User: How can an antibody grip a site that mixes acidic, basic and greasy side chains with exposed backbone? The target is the sulfurtransferase TusA from Litorivicinus lipolyticus, and the binder is an Fv, numbered sequentially along each chain.

Target: MIIGMIDSEQGTKTLNTHGTWCPEPISLLSEAIDSMAPGQQIQLLCSDPAALRDVPKYCAALGHRLLQTDQDSDMNSCFLIQIK

Starting design: VH: QVQLVESGGGLVQPGRSLRLSCAASGFTFSKFTMHWVRQVPGKGLEWVSGIKSNGGSTVYADFVKGRFTIARDNAKNSLFLQMNSLRAEDTALYYCAKIERLSGSLYYVMAVWGQGTTVTVSS VL: AIQMTQSPSSLSASVGDRVTITCRTSQTIDYFFNWYQQKPGKAPKLLIYDASKLQSGVPSRFSGSGYGTDFTLTISSLQPEDFATYFCQQKASFPWAFGQGTKVEIK

Model: It has to pair charges, satisfy polar groups and cover nonpolar surface all at once. In the starting model, the heavy chain mainly meets target D70 to N76, while the light chain mainly meets helical P49, L52, R53 and K57. All structures and binding outcomes here are computed, not measured.

User: Does predicted binding survive heavy-chain K31→T with light-chain D30→W intact?

Model: No, it weakens, and the variant cannot be placed reliably. In the baseline, the best design so far, heavy-chain K31 hydrogen-bonds through its backbone to target S73, and light-chain D30 forms a salt bridge with target K57. Tryptophan cannot supply that charge, though either mutation could be responsible.

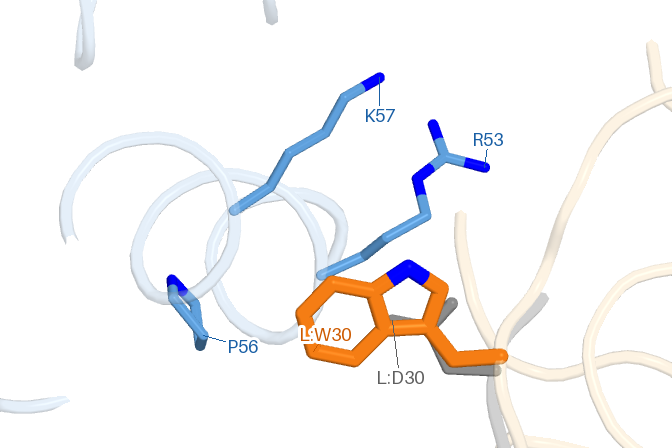
Light-chain D30→W near target R53, P56 and K57, with the old side chain gray, the new one orange and target residues blue. In every panel, a dashed line is a polar contact in that particular model; only those that persist from model to model count as bonds in the text.

User: True or false: light-chain W96→I would cost the binder some predicted binding.

Model: False; it gains binding in the model, and this becomes the baseline. The CDR-L3 tryptophan rests against target M75, whereas isoleucine makes no consistent contact. Meanwhile, heavy-chain T33 gains a backbone hydrogen bond to target D74. Removing bulk may let the neighboring loops settle closer.

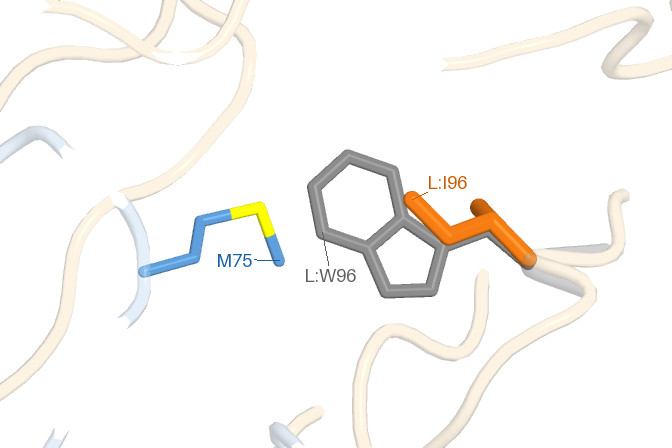
Light-chain W96→I beside target M75.

User: Is the variant with heavy-chain I99→L and light-chain D30→E predicted to bind less well than the baseline?

Model: Yes, much weaker binding is predicted. Leucine in CDR-H3 keeps isoleucine's contact with target M75 but loses S73. Glutamate lies against target R53 instead of pairing with K57. Both mutations conserve chemistry, so geometry probably matters, but their effects cannot be separated.

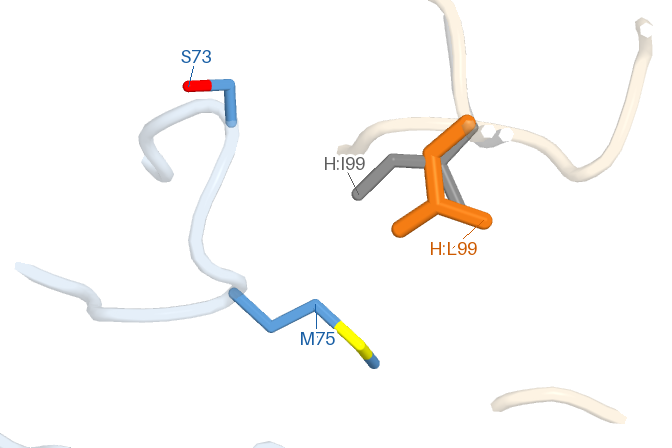
Heavy-chain I99→L near target S73 and M75.

User: Does modelled binding come through light-chain F94→N intact?

Model: No, it weakens. In the baseline, this CDR-L3 ring covers target W21, P49 and M75, while asparagine only grazes P49. Heavy-chain K52, V59 and Y107 also lose contacts with target M75, W21 and L52, respectively. A small polar amide seems a poor match for this greasy patch.

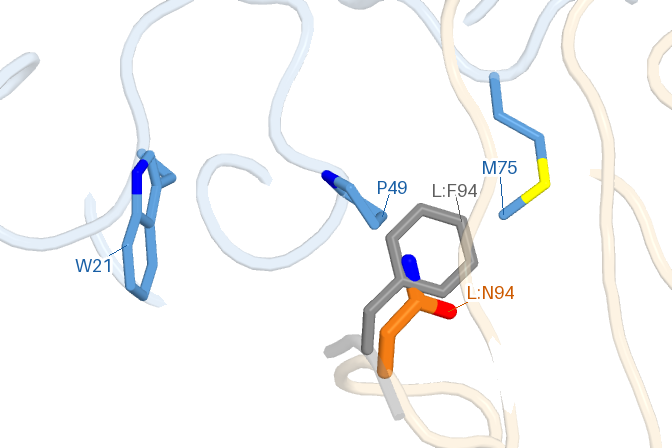
Light-chain F94→N among target W21, P49 and M75.

User: True or false: heavy-chain T33→I with light-chain S93→Y would cost predicted binding.

Model: True, much of it is lost, and no dependable binding geometry emerges. Heavy-chain T33 in CDR-H1 hydrogen-bonds with target S73 and D74 and touches M75; light-chain S93 skims target P49, A50 and R53. Isoleucine removes a hydroxyl and tyrosine adds bulk, but neither is tested alone.

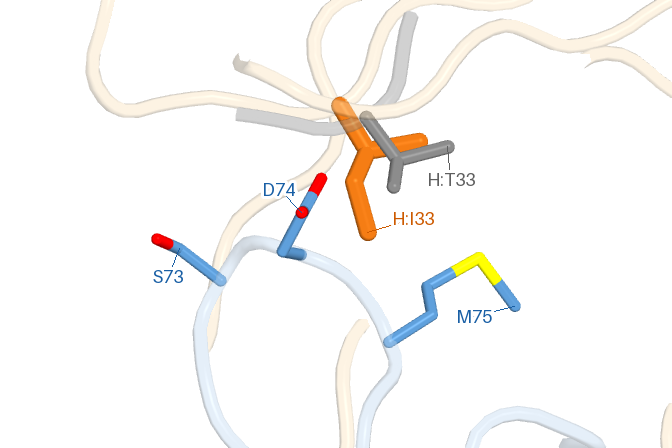
Heavy-chain T33→I, overlaid on the earlier design's pose, near target S73, D74 and M75.

User: Would the light-chain F94→G variant be expected to bind less well than the baseline?

Model: Yes, far weaker binding is expected. Glycine leaves target W21, P49 and M75 without the ring's cover. Heavy-chain V59 loses target W21, and light-chain T28 loses its hydrogen bond to target R53. A new bond from heavy-chain Y108 to the target S73 backbone apparently cannot compensate for the missing nonpolar surface.

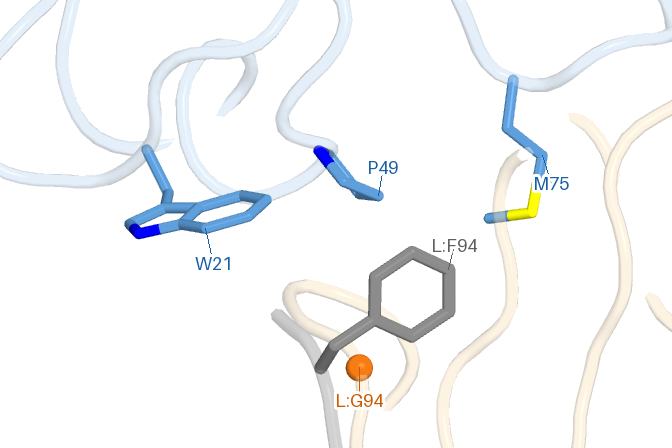
Light-chain F94→G near target W21, P49 and M75.

User: Does predicted binding survive heavy-chain F32→T?

Model: No, it weakens sharply. The CDR-H1 phenylalanine presses against target S73, but threonine only brushes S73 and D74. Heavy-chain T33 and K52 both lose their hold on target M75, suggesting that the ring also positions the residues around it.

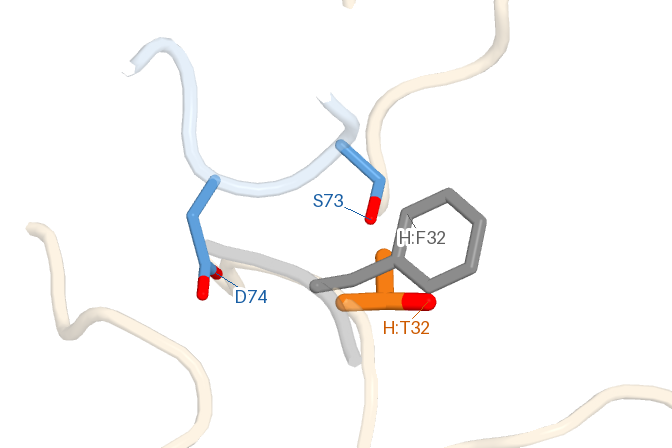
Heavy-chain F32→T beside target S73 and D74.

User: True or false: heavy-chain F32→V with heavy-chain L106→S would reduce computed binding.

Model: True, and by a lot. Valine, like threonine, hardly reaches target S73 and D74, and the same M75 contacts disappear. Serine trades leucine's faint contact with target T69 and Q71 for a backbone hydrogen bond with Q71. The resemblance to the previous trial suggests that short, branched side chains fit poorly at heavy-chain 32, whether polar or not.

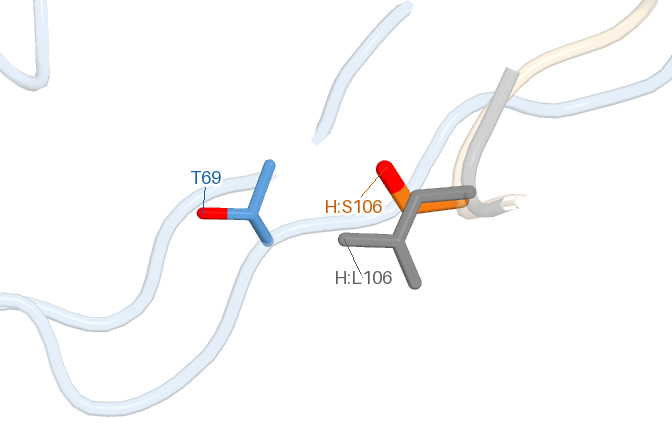
Heavy-chain L106→S near target T69.

User: Is weaker binding predicted for light-chain D30→E with light-chain F94→G?

Model: Yes, much weaker binding is predicted, with no trustworthy placement on the target. The mutations alter both the salt-bridge partner of target K57 and the cover over target W21, P49 and M75. Glycine alone already causes a large predicted loss, so glutamate's share is unknown.

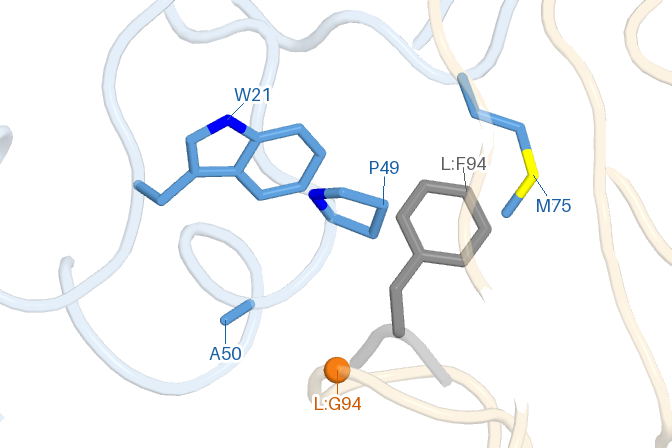
Light-chain F94→G near target W21, P49, A50 and M75.

User: Does modelled binding stay intact with heavy-chain R101→Y and Y108→K?

Model: No, it falls steeply, and the model finds no convincing arrangement. In the baseline's CDR-H3, R101 pairs with target D70 and hydrogen-bonds to the Q71 backbone, while Y108 lies along target Q71, D72 and S73. Exchanging the places of a positive charge and a ring probably spoils that fit, though the blame cannot be divided.

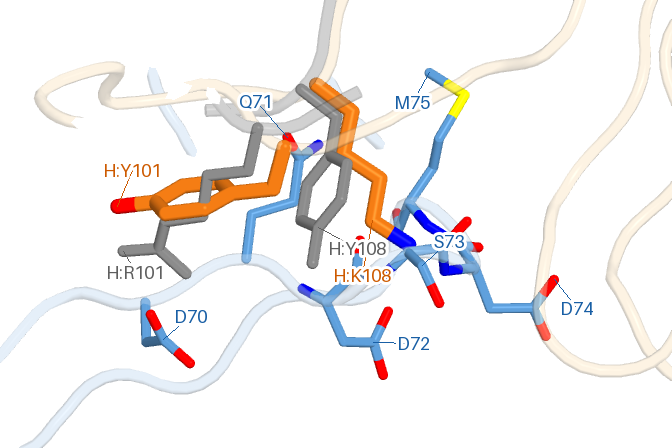
Heavy-chain R101→Y and Y108→K, overlaid on the earlier design's pose, along target D70 to M75.

User: True or false: heavy-chain T33→F with heavy-chain I99→N would cost predicted binding.

Model: False; the prediction improves, and both mutations join light-chain W96→I in the baseline. Phenylalanine gives up threonine's side-chain hydrogen bonds to target D74, but keeps the backbone bonds to S73 and D74 and the packing against D74 and M75. Asparagine loses isoleucine's contact with target S73 and only grazes M75. Heavy-chain S53 gains packing with target D74, and heavy-chain Y107 with target Q71. The ring may use room that asparagine frees, but the credit belongs to the pair.

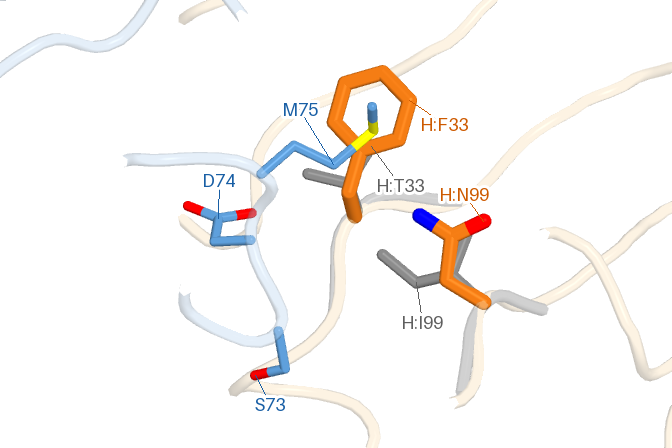
Heavy-chain T33→F and I99→N near target S73, D74 and M75.

User: Would the heavy-chain F33→N variant be expected to bind less well than this baseline?

Model: Yes, far weaker binding is expected, and the variant has no reliable pose. Asparagine could in principle make the same backbone bonds to target S73 and D74, so the likelier loss is the ring's packing against D74 and M75, at least with asparagine also at heavy-chain 99.

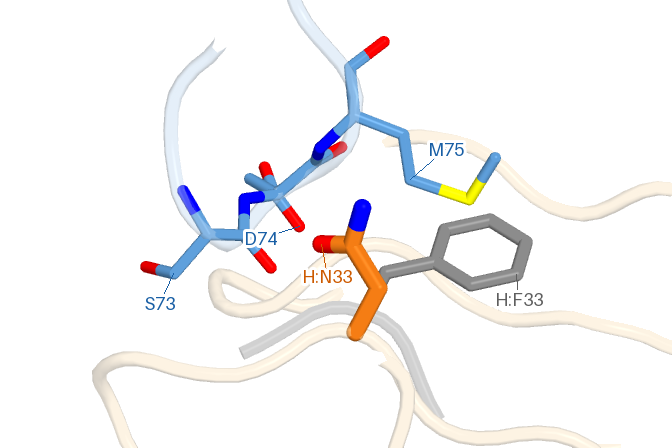
Heavy-chain F33→N, overlaid on the earlier design's pose, near target S73, D74 and M75.

User: Does predicted binding survive heavy-chain F32→M with light-chain F94→L intact?

Model: No, it weakens. Methionine preserves the contact with target S73, but leucine holds only target P49, giving up W21 and M75. Heavy-chain K52 loses its bond to the target M75 backbone, and heavy-chain S53 its packing with target D74. Greasiness may not replace a ring's reach, although methionine could contribute to the loss too.

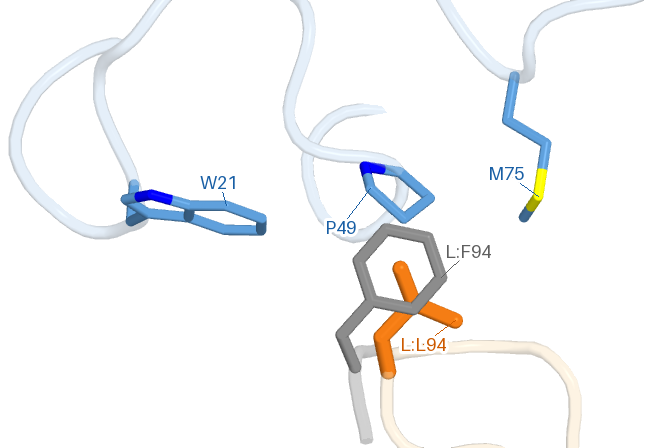
Light-chain F94→L among target W21, P49 and M75.

User: True or false: heavy-chain Y108→S with light-chain S93→M would cost modelled binding.

Model: True, a great deal is lost, and the binder shifts. Serine hydrogen-bonds with target Q71 and D72 but lacks tyrosine's packing along Q71 to S73. Methionine reaches target P56, where the old serine only skimmed A50. Heavy-chain K52 gains a salt bridge with target D74 but loses its M75 bond, and heavy-chain K31 loses target S73. The new polar contacts seem not to repay the disturbed fit.

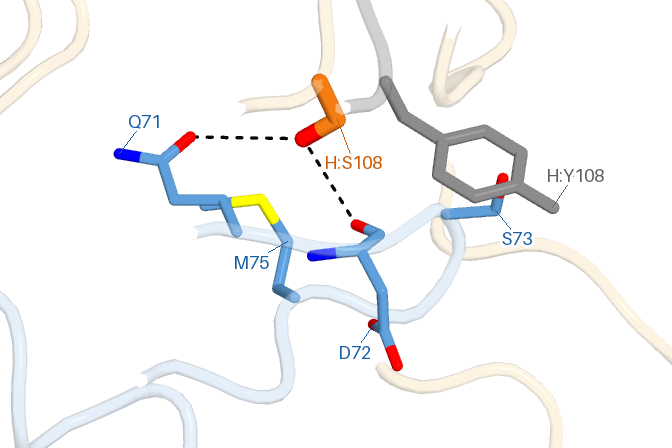
Heavy-chain Y108→S, with the old binder overlaid on the new pose, near target Q71, D72, S73 and M75.

User: Is the variant with heavy-chain V59→L and light-chain A92→K predicted to bind less well than the baseline?

Model: Yes, much weaker binding is predicted. Leucine in CDR-H2 meets target P49 rather than W21. Lysine loses alanine's backbone hydrogen bond with target A50 and only brushes L52 and R53. Despite new contacts from CDR-H3, light-chain T28 and D30 lose their bonds to target R53 and K57. A positive charge near that basic helix may be unwelcome, but this trial does not isolate it.

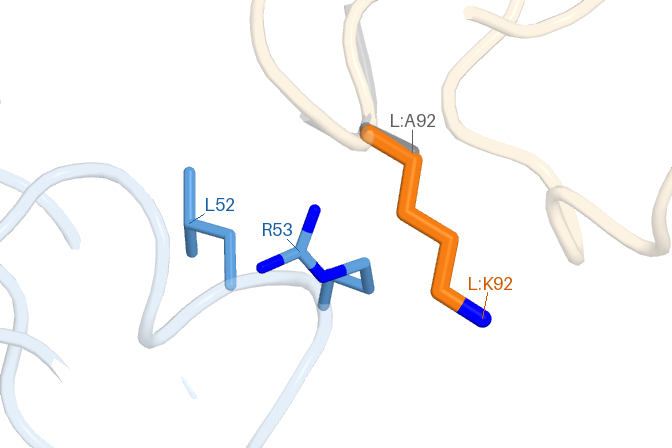
Light-chain A92→K, with the old binder overlaid on the new pose, near target L52 and R53.

User: Which design comes out best overall?

Model: The one carrying light-chain W96→I with heavy-chain T33→F and I99→N. It is predicted to bind far better than the start, with moderate confidence in the modelled interface.

Final design: VH: QVQLVESGGGLVQPGRSLRLSCAASGFTFSKFFMHWVRQVPGKGLEWVSGIKSNGGSTVYADFVKGRFTIARDNAKNSLFLQMNSLRAEDTALYYCAKNERLSGSLYYVMAVWGQGTTVTVSS VL: AIQMTQSPSSLSASVGDRVTITCRTSQTIDYFFNWYQQKPGKAPKLLIYDASKLQSGVPSRFSGSGYGTDFTLTISSLQPEDFATYFCQQKASFPIAFGQGTKVEIK

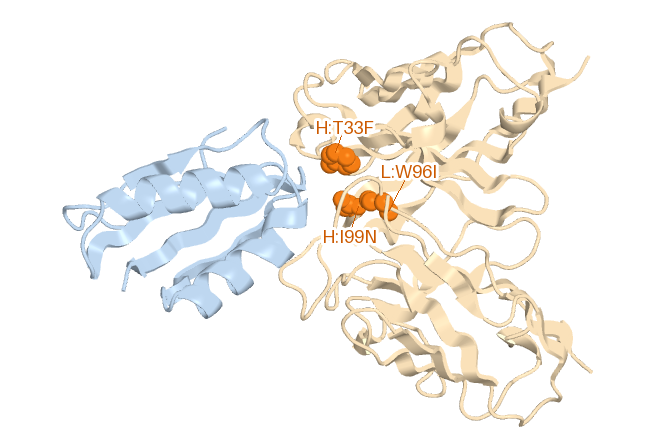
The final complex, with the target pale blue, the binder pale orange and side chains that differ from the start as orange spheres.

User: So what does this target want from a binder?

Model: The predictions favor aromatic packing flanked by well-placed polar partners. Around target S73 to M75, they favor phenylalanines at heavy-chain 32 and 33, the latter paired with asparagine at 99, while heavy-chain K52 and S53 hydrogen-bond with target D74. The greasy patch of target W21, P49 and M75 is best covered by phenylalanine at light-chain 94, and isoleucine is preferred to tryptophan at light-chain 96.

The best model also keeps heavy-chain R101 opposite target D70, heavy-chain Y108 along target Q71 to S73, light-chain A92 against target A50 and light-chain D30 opposite target K57, though these are only ever changed in paired mutations. The clearest things to avoid are short or polar replacements for the rings at heavy-chain 32 and 33 and light-chain 94.